User: The target is a ComF family protein from Bacillota.

Target sequence: MDGIIQYIFPNEKYDEINKLKFQAYIKDNHIYFVEYDEVISSVIKYAKYTRHPASFVQIGHEMGVILKDMCVSADNVIYVPMHVKDQAKRGFNQSLILARKISECTGIPICHKALKKNKKTRHQASLSATLRARNLAGAFVADDRYTAGRSFILVDDIYTTGTTLNQCKKVLLEKMAQSVLFATITKRII

Starting binder: SRRRRRLREYFRLVQRLIRAAQRLKERLGDDIDISIDAVIPREGDSVSLDIVIDINGNIRHFSLS

Co-folded model of the target and the binder:
Amino acid sequence: MDGIIQYIFPNEKYDEINKLKFQAYIKDNHIYFVEYDEVISSVIKYAKYTRHPASFVQIGHEMGVILKDMCVSADNVIYVPMHVKDQAKRGFNQSLILARKISECTGIPICHKALKKNKKTRHQASLSATLRARNLAGAFVADDRYTAGRSFILVDDIYTTGTTLNQCKKVLLEKMAQSVLFATITKRII
Amino acid sequence: SRRRRRLREYFRLVQRLIRAAQRLKERLGDDIDISIDAVIPREGDSVSLDIVIDINGNIRHFSLS
């Protein structure tokens, strides 16, 4: 199977994953695992656009091993949710793939119900910029039945401005989460 | 293993420092800014910790490795 997969999908991006230097980079309440550069950026983009989820399985395993070795603890692993329409178009949610591997390595259970994406409305294209900004700020919903008093590892693939992750953290804390630790493949410094 | 226990103790120390920095920032507000960065290599025990404290533009940097 692996030989056939390599033949159909050339190995250039797999080989680049093996060249990545995985270690723990801790910046406040955020852990990332690879220094940002064009190599990791290309690996992530290639995996997304060619619908190659195996790259995220391999990367998620490396992240999970490091988190296990550090004995990072939390009540749950959660992930940045993807709108159903976007997931159907791409075929997978990369943050969920990473979260599953982290959960498998660390033994920390995933919670699918703590954090969800609100609906993505096409009618908002006719709204004013102010109303659109308020709708974007309300993009995520947390459920206090699954968040109150709990600590979380919140997984995403890339930290850029932090807008998405901080919006998720905000709704989790509003629903009485104890703490939120971000875990991402990399962090782009701008 | 011994490495895992040491990394756990180190990570707990880093987390305590981050929480302490947050409490100081809550008390002192805009007069203080604290940044904590740590790197834990995949193999070995050589860790690094950098703490930057800015009090009204008076910056102190503490590094451990």

Reply: All structures and binding effects here are computed, and none is measured.

User: Should the variant with A38R and R42M bind worse than the starting binder, our template?

Reply: Yes, it is predicted to bind far worse, with no reliable placement on the target. In the template, the binder's Ala38 sits in a strand, pairs its backbone with target Ile26 and rests against that residue. Binder Arg42, further along, forms a salt bridge with target Glu62 and touches Ile66. A long, charged side chain may crowd the strand pairing, and methionine cannot make the salt bridge, but the two effects can't be separated here.

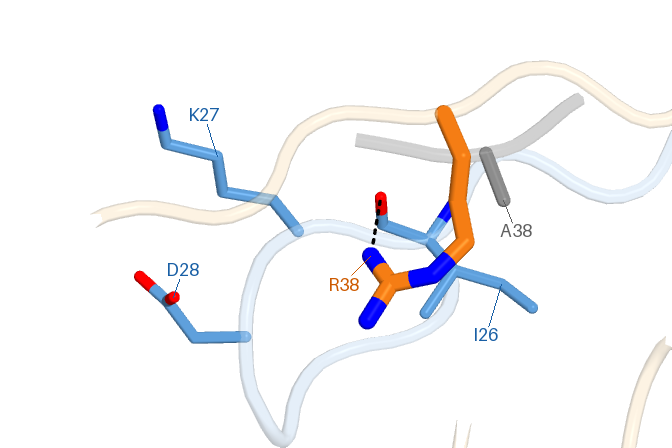
A38R near target Ile26, Lys27 and Asp28, with the old side chain gray, the new one orange and target residues blue. Here and below, any dashes link polar atoms that lie close in one sampled model; the text goes by what most predictions agree on, which may be fewer bonds.

User: Rate R4K: helps, hurts, or neutral?

Reply: Neutral, by prediction. Arg4, in the binder's first helix, touches target Asp69 and Cys71 and lies near the like charge of Lys68. Lysine keeps only Asp69, now with a salt bridge. The gains and losses may cancel, and the template stays.

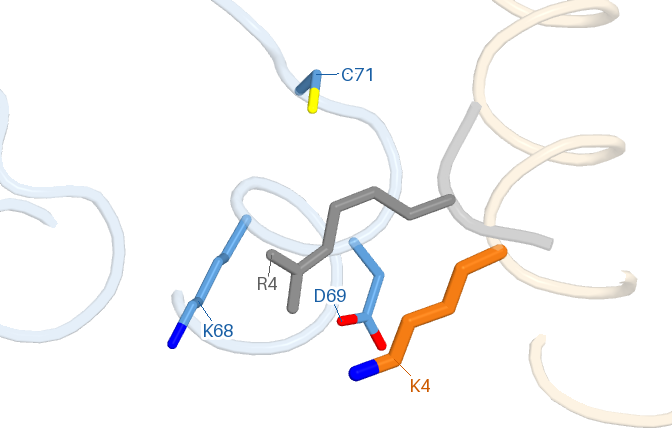
R4K with target Lys68, Asp69 and Cys71.

User: What's the verdict on I36R?

Reply: Unfavorable: predicted binding is much weaker, and the complex has no trustworthy arrangement. The binder's Ile36 hydrogen-bonds through its backbone to Asp28, in a target loop. Arginine might seem a good partner for that acid, but it probably disturbs a stretch of strand better suited to a branched, nonpolar residue.

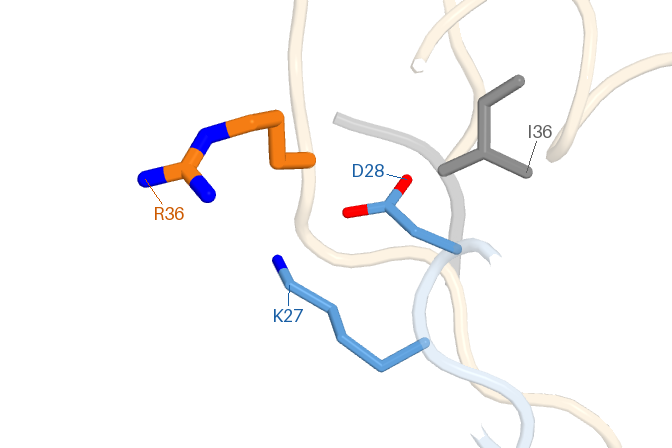
I36R overlaid on the template's pose, beside target Lys27 and Asp28.

User: Give me a call on S35E with A38T: keep, cut, or indifferent?

Reply: Cut; predicted binding worsens. Binder Ser35 hydrogen-bonds to target Lys27. Glutamate turns that into a salt bridge but also puts negative charge near target Asp28. Thr38 keeps the backbone bond to Ile26 while losing alanine's snug contact with it. Either swap could be responsible.

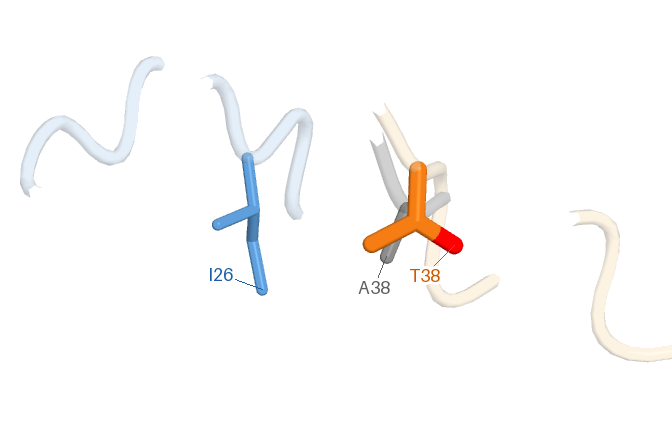
A38T beside target Ile26.

User: Would F11T with I40L bind worse than the template?

Reply: No, it should bind about the same. From the binder's helix, Phe11 covers a nonpolar patch of target Ile26, Ile31, Met70 and Val72, of which threonine reaches only Met70. On the binder's strand, Leu40 keeps the backbone bond to target Ala24 and the contact with Ile26, trading Met70 for closer contact with Ala24. Binder Arg4, Ser35 and Ala38 also lose contacts. The contacts don't explain why all this costs so little. The template is unchanged.

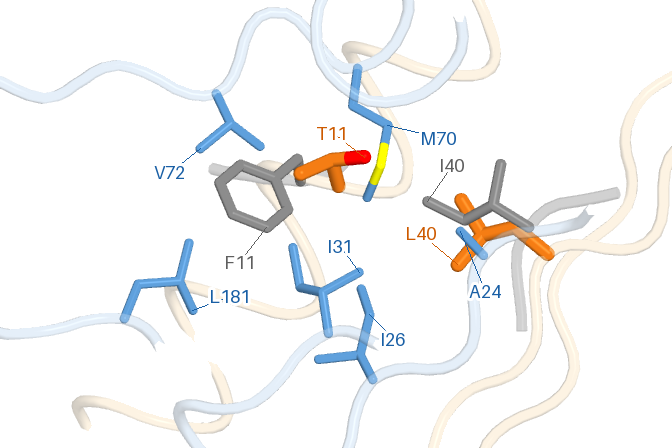
I40L and F11T among target Ala24, Ile26, Ile31, Met70 and Val72.

User: How do you rate F11Q with I36V?

Reply: The pair hurts badly in the prediction, leaving the binder's position uncertain. Glutamine puts a polar amide where Phe11 covers the target's nonpolar patch, while valine shortens the binder residue whose backbone holds target Asp28. The amide seems the likelier problem, though this variant alone can't show that.

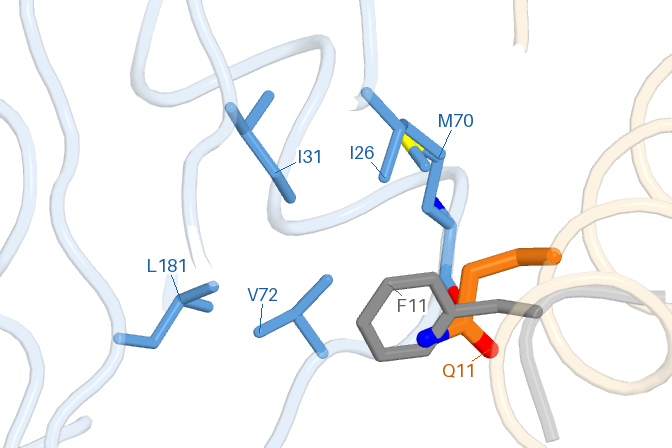
F11Q facing target Ile26, Ile31, Met70 and Val72.

User: And the verdict on A38W?

Reply: Unfavorable, with far weaker predicted binding and no dependable docking. The binder's small Ala38 lies right where its backbone meets target Ile26. Tryptophan's double ring is probably hard to fit there without disturbing the paired strands.

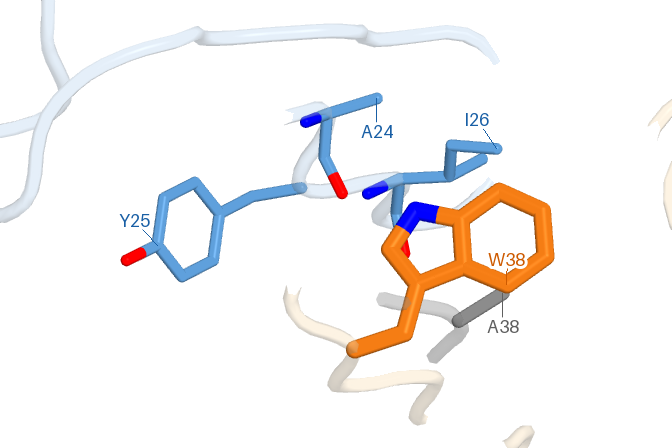
A38W laid onto the template's pose, with target Ala24, Tyr25 and Ile26.

User: Keep, cut, or indifferent on I18A?

Reply: Indifferent; predicted binding is flat. Ile18, on the binder's helix, touches target Asp28, and alanine still does. Extra nonpolar bulk apparently adds little next to this charged loop residue. The template keeps isoleucine.

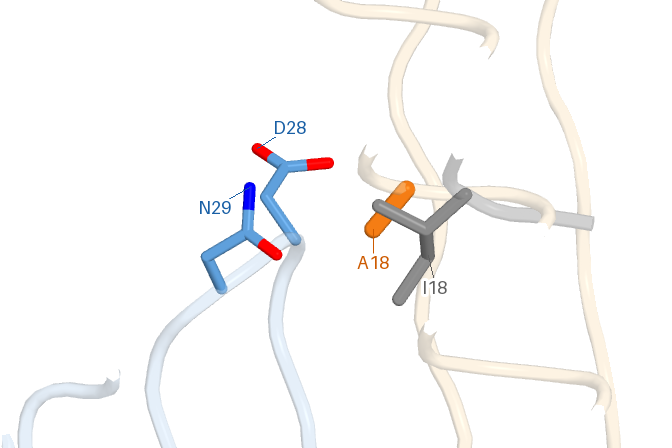
I18A near target Asp28 and Asn29.

User: Should A38E bind worse than the template?

Reply: Yes, far worse by prediction, and the model cannot settle on a bound position. Glutamate replaces alanine's methyl group with a longer, charged side chain against the target's nonpolar Ile26. Both size and charge may count against it.

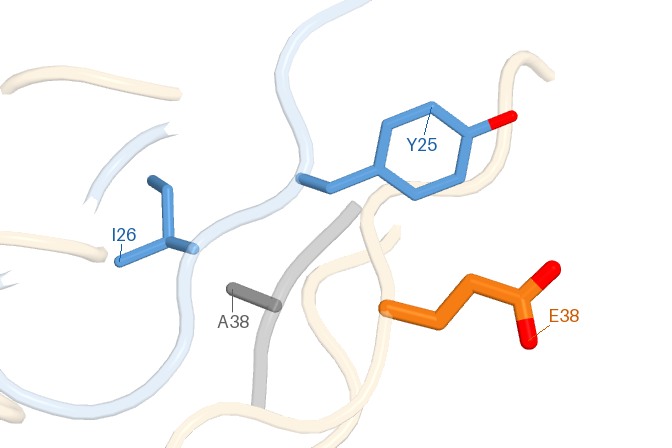
A38E superimposed on the template's pose, next to target Tyr25 and Ile26.

User: Does I36V by itself help, hurt, or do nothing?

Reply: It helps predicted binding and becomes the template. Valine keeps isoleucine's backbone hydrogen bonds with target Asp28. Elsewhere, binder Arg4 loses target Cys71, Ser35 loses its bond to Lys27, and Ala38 loses its side-chain contact with Ile26, so the contacts don't account for the gain. Valine does suit strands, and its smaller size may fit better. The result also points to F11Q as the trouble in their earlier pairing.

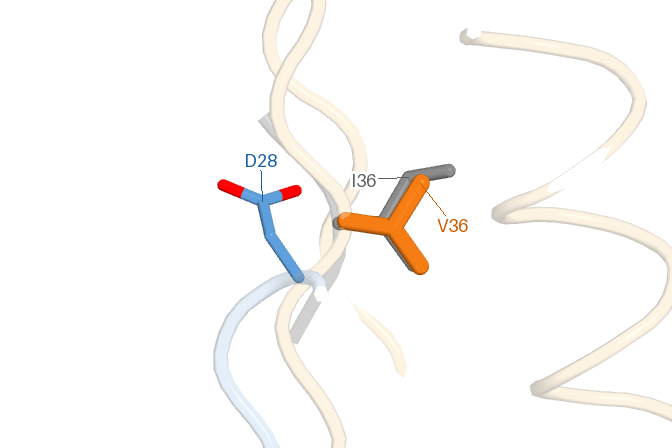
I36V beside target Asp28.

User: What's the verdict on L7M with R42F?

Reply: Favorable: predicted binding improves, and both swaps join the template. Binder Met7 touches Asp69 and Met70 on a target helix, just as leucine does. In the outgoing template, Arg42 lies against target Phe22 and Ile66 and forms a salt bridge with Glu62. Phenylalanine gives up that bridge, keeps the other neighbors and adds Gln23, while binder Val36 loses a hydrogen bond to Asp28. An aromatic ring plausibly suits this largely nonpolar spot, but neither swap can take the credit alone.

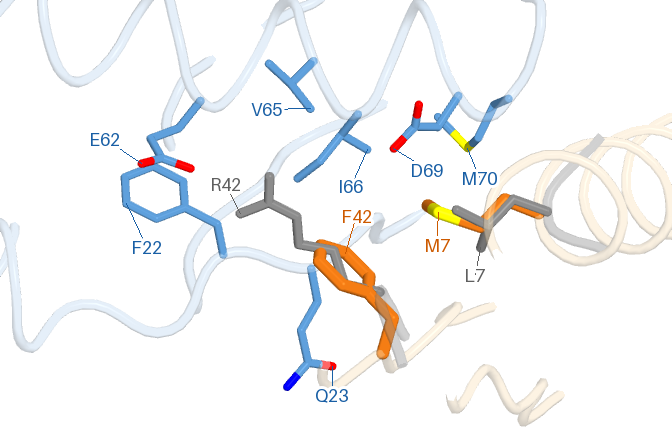
R42F and L7M with target Phe22, Gln23, Glu62, Ile66, Asp69 and Met70.

User: What's your call on Q15R?

Reply: Indifferent; computed binding hardly moves, so the template stands. The binder's Gln15, in the helix, has no steady contact with the target. Arginine reaches target Asn29 with a hydrogen bond, but such a bond to a loop may merely replace one to water.

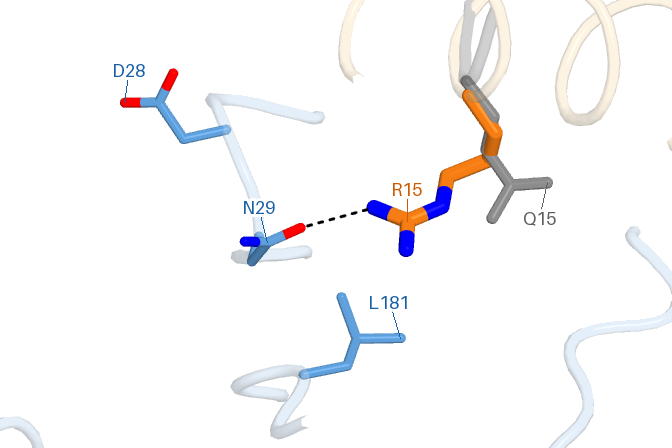
Q15R near target Asp28, Asn29 and Leu181.

User: Would R3Q with F11L bind worse than the template?

Reply: Yes, it is expected to bind far worse. Binder Arg3 forms a salt bridge with target Asp69, whereas glutamine makes no lasting contact. Leu11 keeps target Met70 and Val72 but misses Ile26 and Ile31. Binder Ile40 also slips off Ile26, and Phe42 off Phe22, although Arg8 gains Met70. The lost bridge and thinner packing may both matter. Since the Thr11 variant holds up, a smaller residue at 11 isn't a sufficient explanation.

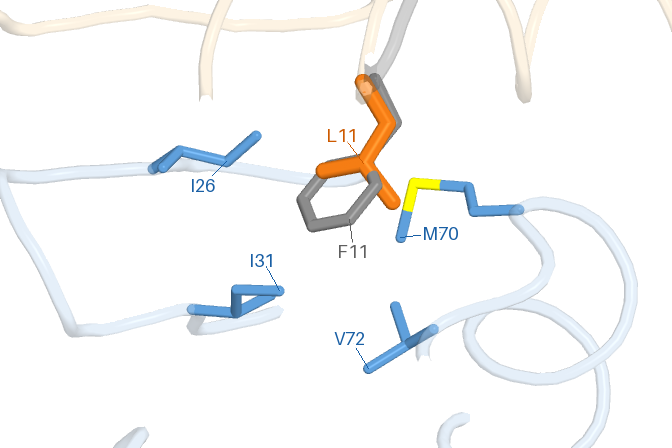
F11L facing target Ile26, Ile31, Met70 and Val72.

User: Rate A38Y: helps, hurts, or neutral?

Reply: It hurts predicted binding. Tyrosine keeps the backbone bond to target Ile26 and adds side-chain contact that alanine lacks in this template, and binder Ser35 regains its bond to Lys27. The contacts therefore don't explain the loss. Still, every variant with a larger residue at 38 fares worse, which suggests that space is tight.

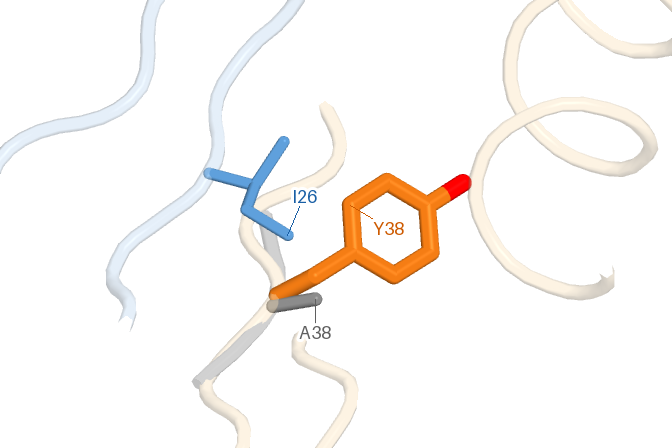
A38Y against target Ile26.

User: Your verdict on P41R?

Reply: Favorable: predicted binding improves, and this becomes the template. Pro41, in the binder's strand, only grazes target Gln23, while arginine lies against it. Proline also lacks a backbone NH and fits strands poorly, so the gain may come from removing it as much as from adding arginine.

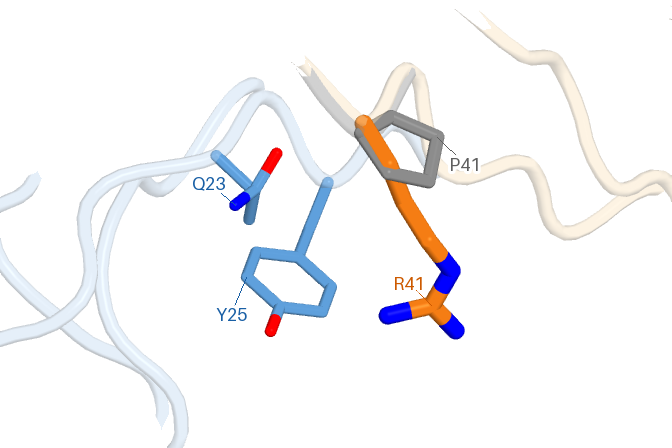
P41R with target Gln23 and Tyr25.

User: Keep, cut, or indifferent on R8A?

Reply: Indifferent; predicted binding is level, and the template keeps arginine. Arg8, on the binder's helix, touches target Cys71. Alanine retains that contact and adds Met70, suggesting that the long, charged side chain contributes little.

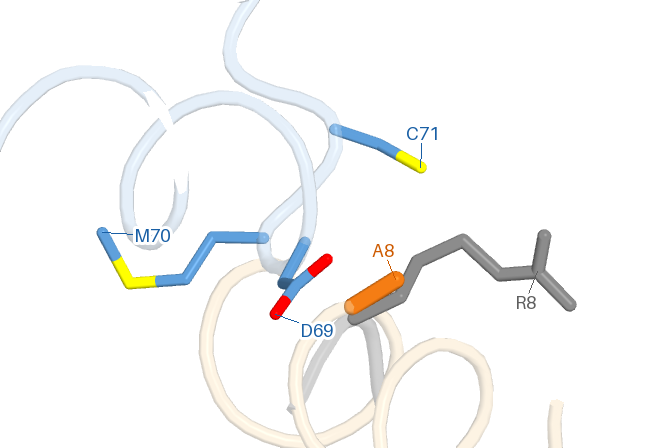
R8A near target Asp69, Met70 and Cys71.

User: Which design is best overall?

Reply: The one carrying L7M, I36V, P41R and R42F. It is predicted to bind far better than the starting binder, with a confidently modelled interface.

Final binder: SRRRRRMREYFRLVQRLIRAAQRLKERLGDDIDISVDAVIRFEGDSVSLDIVIDINGNIRHFSLS

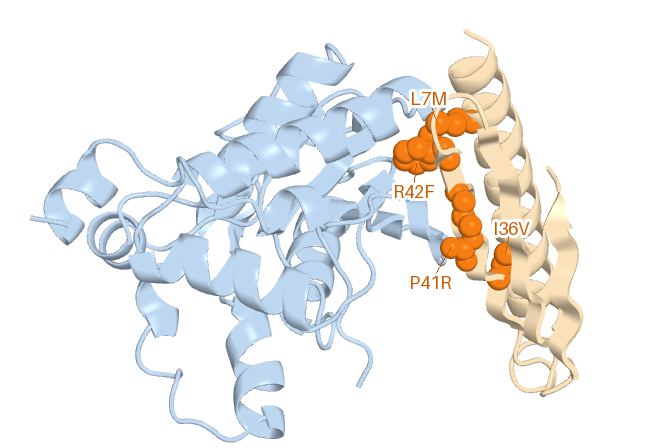
The whole final complex, with the target pale blue, the binder pale orange and side chains that differ from the start as orange spheres.

User: What does this target want from a binder?

Reply: The predictions favor a binder strand paired with the target's, with the backbones of binder Ala38 and Ile40 bonded to target Ile26 and Ala24. Along that strand they prefer valine at 36, alanine at 38 and arginine over proline at 41. Binder Asp37 forms a salt bridge with target Lys27, though no variant tests it. Phe42, against target Phe22, Gln23 and Ile66, is favored together with Met7.

On the binder's helix, the best design keeps Phe11 over target Ile26, Ile31, Met70 and Val72, although threonine is tolerated alongside Leu40. Met7 rests on target Asp69 and Met70, and the positive charges at binder positions 3 and 4 pair with Asp69. Positions 8, 15 and 18 accept the swaps tried with little predicted effect.

The predictions argue against larger or charged residues at 38, arginine at 36, probably glutamine at 11, and R3Q combined with F11L. An added contact alone is no reason to expect tighter binding.